# Editing a minibinder against an Escherichia coli glycosyltransferase

Our target is a glycosyltransferase family 4 protein from Escherichia coli.

The target sequence: MVAKKFNNINGEIKFVFIGRLHSQKGVDRALKYIHLFKKQHEEIRFDIYGPDEGELNNIINKVNKLGLQDKVVYKGVVDNNKVNDILTQYDFYLQFSHFEGMAMSVVDAMQVGVIPIVNNVGEIPNYVKNNINGIILDDKKLGDENYLNLNISCLLNIIKNDGGYFLYNIA

The starting minibinder: MSKELSPKAKKVAKAILSFIKNNGLENIFKSSKEEKKKYFSELLDKYADLFEDTFGVLPEDIEALKEYFRNR

Predicted structure:
């Protein structure tokens, strides 16, 4: 497999989440991240897919509260056989779960070349290595806006100015 | 005799300057050299792991950045 390279992205940066819309998946935390990201780079989209398991109304309310209606879209449920085709349309897979085991949705995204932006819970730190094949944040610091903003500034520096890349599926 | 920042430290400086601008914190640059050094030293020390992990800066780069921001 090969490196995914970001060459001076001039257009929209595309984020995706695919999974059950349950509070455990922390989509509200992902929305905070997107809110901060938008302040540094206006051209973004965050699409959310998956069945509602109690969190959809909270997600919609937070989108409205943060003024993200033009950037964040709930796309509904997708057939499992179409997930890979959908994932390939995006740059980053965004997930800040409160707890995980393996997090198979993160693994699925990585297998089709989507860069994970995730927190260090469950088994994720065993297969996402920061600034090698993804961005892995310290779960204990997700409430620190300076941490998030600095992390975003660093990422944008990599992808806009340095022609940065992330390595995938290294054997 | 001040040293120029290493290439990696320059990337950290750029990321920090973007952070300052995007959060409306530019007034820090009107502070005394002592206050600027304190603010940026605390920021750099607190988030050193982020900068080291992202850009590969060394401890001497972090120290050079503190002096850089003191004088900015």

Every structure and binding outcome here is computed rather than measured.

## K to E at 11, F to H at 19, L to I at 50

We begin by changing the binder from K to E at position 11, F to H at position 19 and L to I at position 50. What follows is a predicted impairment of binding, so we keep the starting design.

On the binder's first helix, E11 gains a hydrogen bond to target N157, and H19 meets the same target residues that F19 does: N146, N149 and L150. On the third helix, I50 trades the target's L150 and C154 for Y147. Poorer hydrophobic packing may be the cost, but we cannot single out one edit.

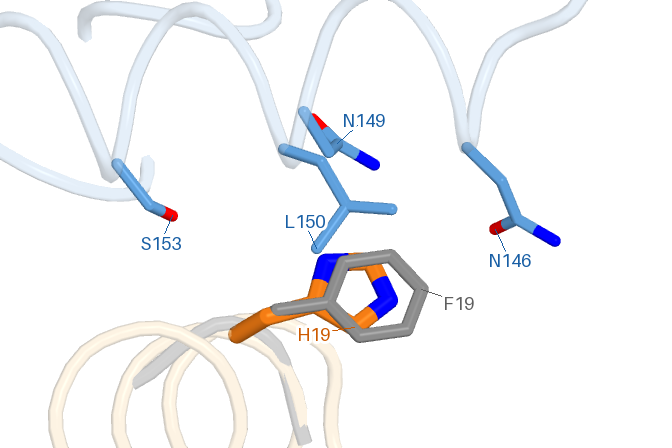
F to H at position 19 near target N146, N149, L150 and S153, with the old side chain gray, the new one orange and target residues blue. The close-ups each come from a single predicted structure, whose polar contacts are dashed; the text goes by what most predictions agree on, which may be fewer bonds.

## K to R at 14, Y to V at 47, F to V at 55

For the mutant with K to R at position 14, Y to V at position 47 and F to V at position 55, the modelled interface binds far worse. We discard it.

The model cannot place this mutant reliably, so consider what is replaced. Binder K14 rests against target N161, Y47 reaches D144, N146, Y147 and L150, and F55 covers C154, N157 and I158. Losing both aromatic rings plausibly removes too much contact surface.

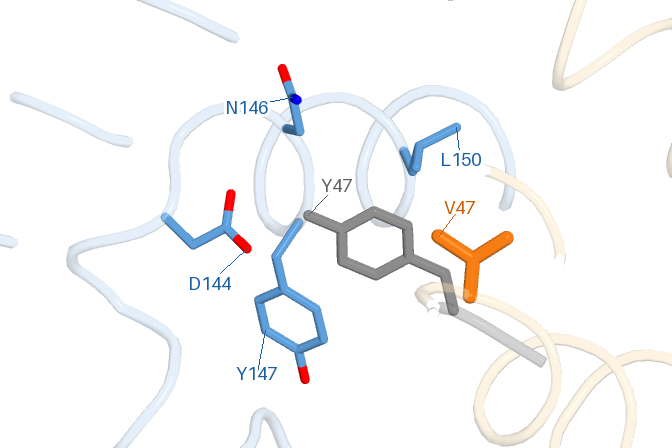
Y to V at position 47, laid onto the earlier design's pose, with target D144, N146, Y147 and L150.

## A to V at 15

For A to V at position 15, we compute tighter binding to the target. This mutant becomes the best design so far.

From the first helix, A15 sits against target S153 and C154. Valine keeps both and also reaches N157. Its extra methyl groups probably fill space that alanine leaves open.

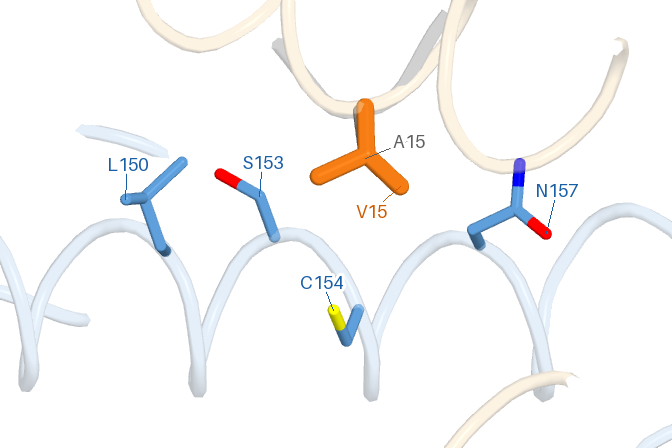
A to V at position 15, with target L150, S153, C154 and N157.

## N to I at 22, Y to E at 47, L to K at 50

On this prediction, N to I at position 22, Y to E at position 47 and L to K at position 50 would make binding far weaker. We leave them behind.

No dependable binding pose emerges. Binder N22 only grazes target Q40, but Y47 and L50 both lie against target L150. Putting charges on that hydrophobic patch, including a glutamate near the target's acidic D144, is a likely source of trouble.

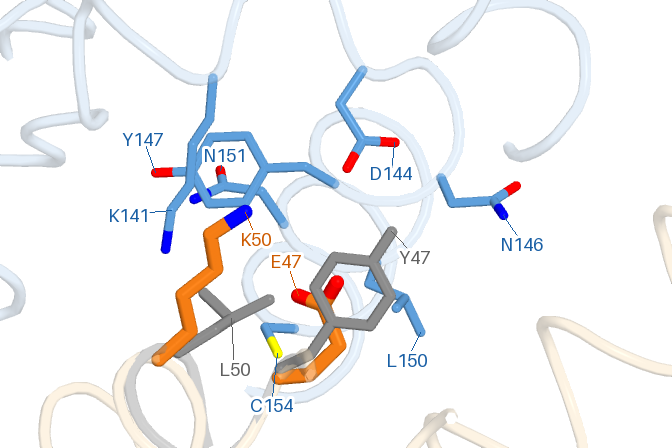
Y to E at position 47 and L to K at position 50, laid onto the earlier design's pose, with target K141, D144, N146, Y147, L150, N151 and C154.

## K to R at 11, L to W at 43, Y to Q at 47

With K to R at position 11, L to W at position 43 and Y to Q at position 47, the binder is predicted to rank far below the best design so far. We set it aside.

R11 keeps lysine's salt bridge to target D162 and adds a hydrogen bond to N157. W43 presses on target L150, which leucine only brushes. But Q47 retains just L150, losing tyrosine's hydrogen bond to D144 and its packing there and on N146 and Y147. That loss looks important, though the edits are not separated here.

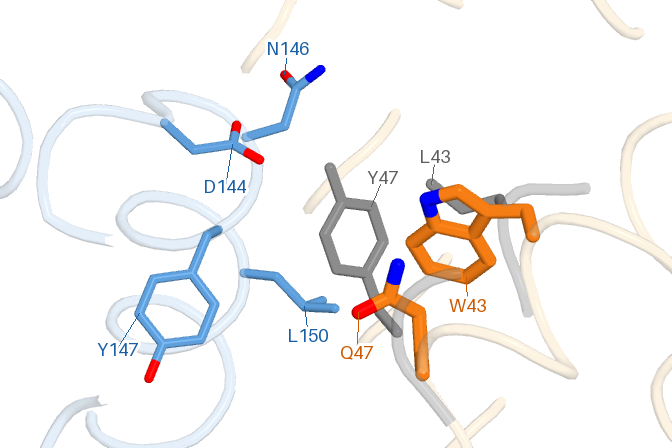
Y to Q at position 47 and L to W at position 43, with target D144, N146, Y147 and L150.

## D to P at 53

Predicted binding by the mutant with D to P at position 53 trails that of the best design so far, so aspartate stays.

Binder D53 lightly touches the target loop at N130 and N131, while proline grazes only N131. A new salt bridge, from binder D49 to target K141, does not rescue the mutant. The contacts explain little here; proline, lacking a backbone NH, may disturb the third helix.

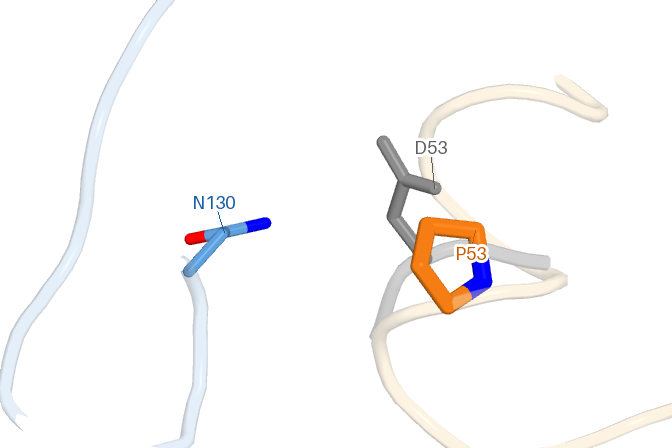
D to P at position 53, with target N130.

## F to T at 55

The binder is changed from F to T at position 55. The computed result is impaired binding, and we keep phenylalanine.

F55 lies against target C154 and N157, whereas threonine makes no lasting contact. Binder L50 and F51 also come away from C154, with L50 picking up target Y147. The ring thus seems to help seat its neighbours as well.

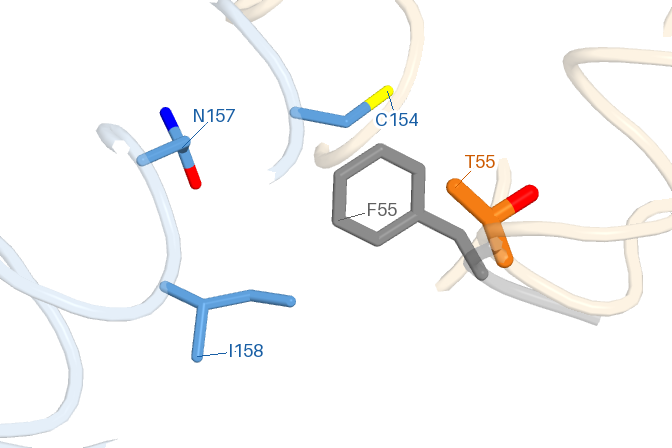
F to T at position 55, with target C154, N157 and I158.

## T to K at 54

For the mutant with T to K at position 54, the predicted interface binds far worse. Threonine stays.

Binder T54 rests on target C154. Lysine keeps that contact and hydrogen-bonds to target N131, and binder N23 gains a hydrogen bond to target N149. Yet binder L50 and F51 lose C154, and F55 loses N157. The long, charged side chain appears to unsettle packing that is worth more than the new bonds.

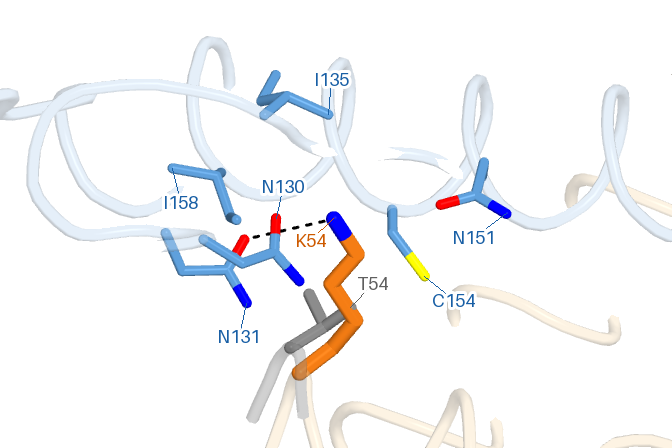
T to K at position 54, with target N130, N131, I135, N151, C154 and I158.

## Y to V at 47

For Y to V at position 47 alone, we compute far weaker binding, and the edit is dropped.

Valine still meets target Y147 and L150, but it loses N146 and D144, hydrogen bond included. Binder L43 and K46 pick up contacts without making good the loss. Tyrosine probably suits this site because it supplies both a broad ring and a hydroxyl that can reach the aspartate.

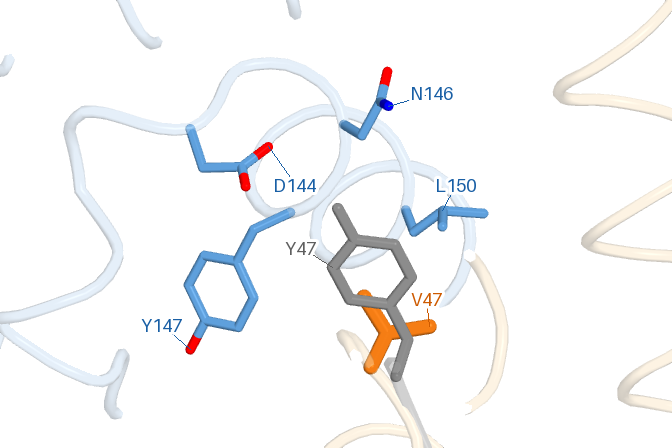
Y to V at position 47, with target D144, N146, Y147 and L150.

## L to F at 43

On this prediction, L to F at position 43 would make binding far weaker, so we retain leucine.

Phenylalanine turns a glancing touch on target L150 into real packing. But look at the neighbours: binder F51 loses L150, and binder Y47 loses target N146. The added bulk likely crowds residues that are already well placed.

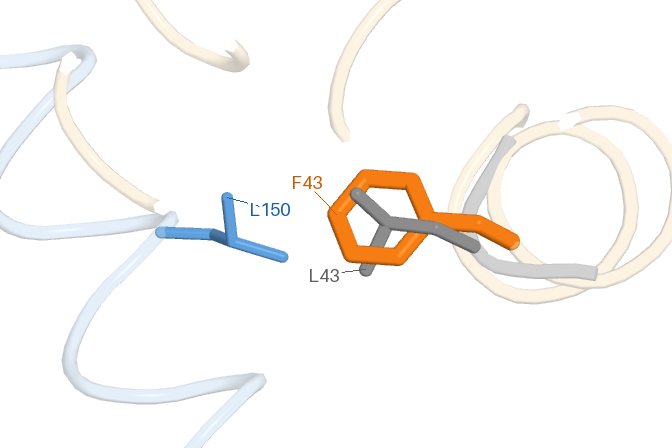
L to F at position 43, with target L150.

## F to I at 55

With F to I at position 55, the binder likely ranks below the best design so far in predicted binding. We do not carry it forward.

Isoleucine holds target C154 but misses N157. Binder L50 again shifts from C154 to Y147, and T54 gains a backbone hydrogen bond to target N131. Taken with the threonine mutant, this suggests that position 55 needs the ring's reach as well as its hydrophobicity.

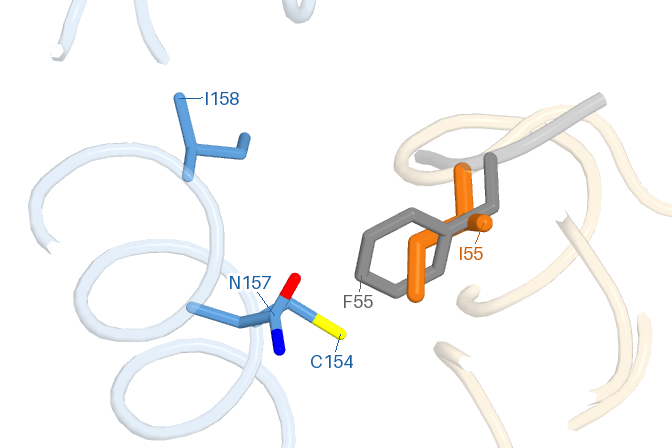
F to I at position 55, with target C154, N157 and I158.

## K to R at 11

Predicted binding by the mutant with K to R at position 11 surpasses that of the best design so far. We carry R11 forward alongside V15.

Lysine forms a salt bridge with target D162. Arginine preserves it and adds a hydrogen bond to N157, presumably because its broad guanidinium group can serve both partners. Notice that this same edit is in the poorly ranked mutant with W43 and Q47, where its companions apparently mask the benefit.

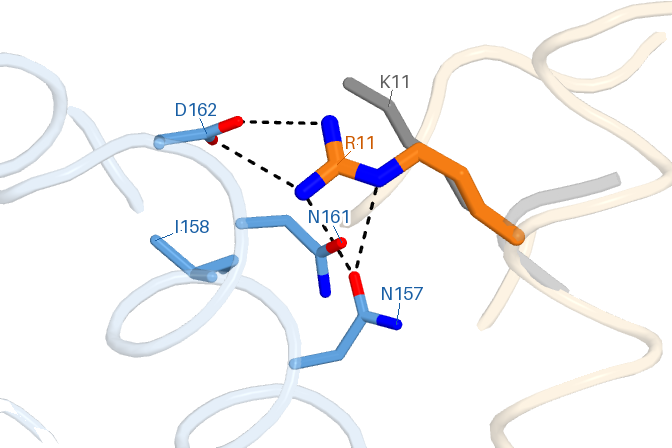
K to R at position 11, with target N157, I158, N161 and D162.

## R to Q at 11, L to H at 43, F to Y at 55

The binder is changed from R to Q at position 11, L to H at position 43 and F to Y at position 55. What follows is a large predicted impairment, and we keep none of them.

The model offers no trustworthy pose. Glutamine cannot form R11's salt bridge with target D162, while the other edits bring polar groups toward target L150 and C154. Any of these could contribute.

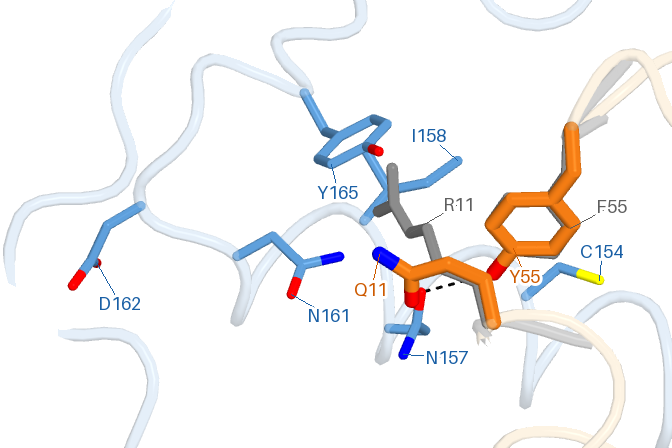
R to Q at position 11 and F to Y at position 55, with target C154, N157, I158, N161, D162 and Y165.

## E to K at 4, K to E at 14, N to Q at 23

For the mutant with E to K at position 4, K to E at position 14 and N to Q at position 23, the modelled interface binds better. All three edits join the best design so far.

Binder position 4, in a loop, has no stable target contact either way, and position 23 only skims target N149 before and after. Where K14 brushes target N157 and N161, E14 hydrogen-bonds to N157. A carboxylate accepting a bond from that amide is an appealing explanation, but no mutant tests it alone.

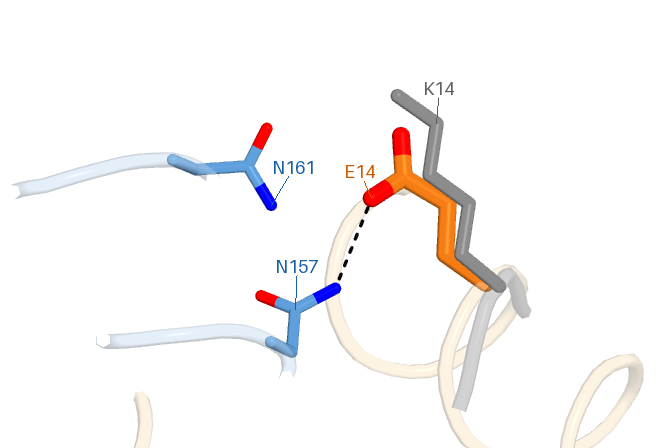
K to E at position 14, with target N157 and N161.

## F to S at 19

For F to S at position 19, we compute weaker binding to the target, so phenylalanine remains.

From the first helix, F19 spreads across target N146, N149 and L150. Serine makes only faint contact with N149, L150 and S153. It is probably too small and polar to cover this stretch of target helix.

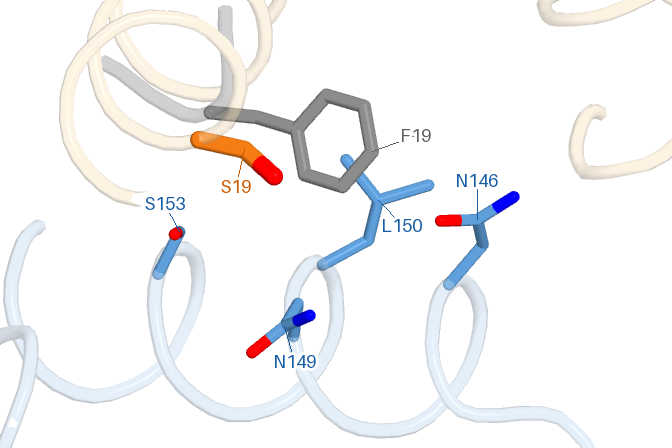
F to S at position 19, with target N146, N149, L150 and S153.

## V to T at 15, L to W at 43, F to N at 55

On this prediction, V to T at position 15, L to W at position 43 and F to N at position 55 would make binding far weaker. We reject the mutant.

Its placement on the target is uncertain. Binder V15 and F55 both rest on target C154 and N157, and both become polar, while tryptophan adds bulk near target L150. Lost packing and crowding are each plausible, but we cannot divide the blame.

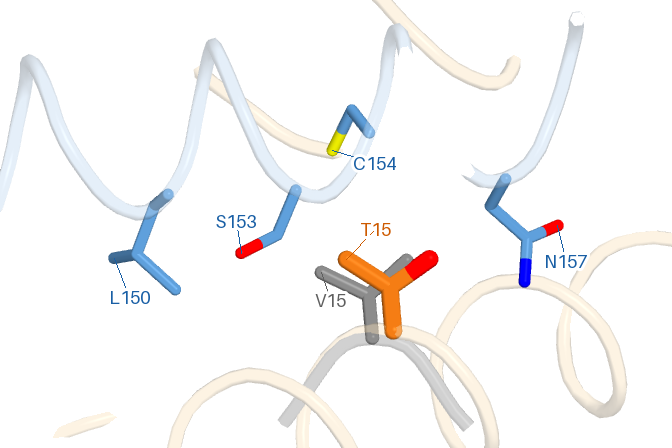
V to T at position 15, with target L150, S153, C154 and N157.

## The final design

Our best design overall carries E to K at position 4, K to R at position 11, K to E at position 14, A to V at position 15 and N to Q at position 23. It is predicted to bind far better than the starting design, and its interface is modelled with confidence.

Its sequence: MSKKLSPKAKRVAEVILSFIKNQGLENIFKSSKEEKKKYFSELLDKYADLFEDTFGVLPEDIEALKEYFRNR

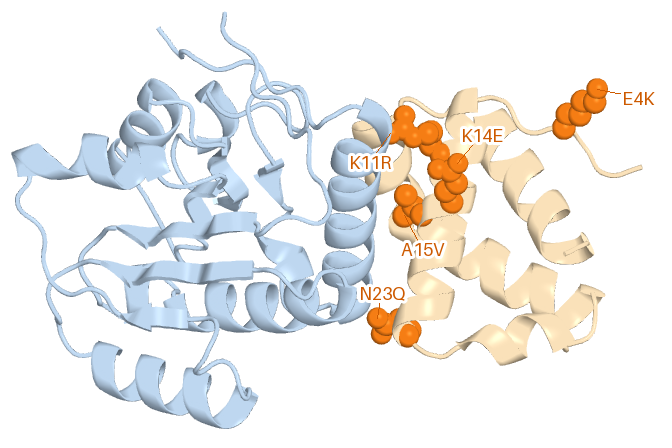
The whole final complex, with the target pale blue, the binder pale orange and the side chains that differ from the start as orange spheres.

## What this target wants from a binder

The predictions favor hydrophobic side chains from the binder's first and third helices, fitted around target L150 and C154. That means valine over alanine at position 15, phenylalanine at 19 and 55, and tyrosine at 47, with its hydrogen bond to target D144. Binder L50, F51 and a compact T54 complete the packing, although F51 is never varied.

Around that core, they favor arginine at position 11, linking target D162 and N157. Binder E14 also bonds to N157, though its own contribution is unresolved. The final model further pairs binder N22 with target Q40, K46 with target D144, and D53 with target N130.

The predictions argue against shrinking the rings at 19, 47 or 55, and against a bulky aromatic at 43, lysine at 54 or proline at 53. On this target, a new contact seems worthwhile when it leaves the existing packing in place.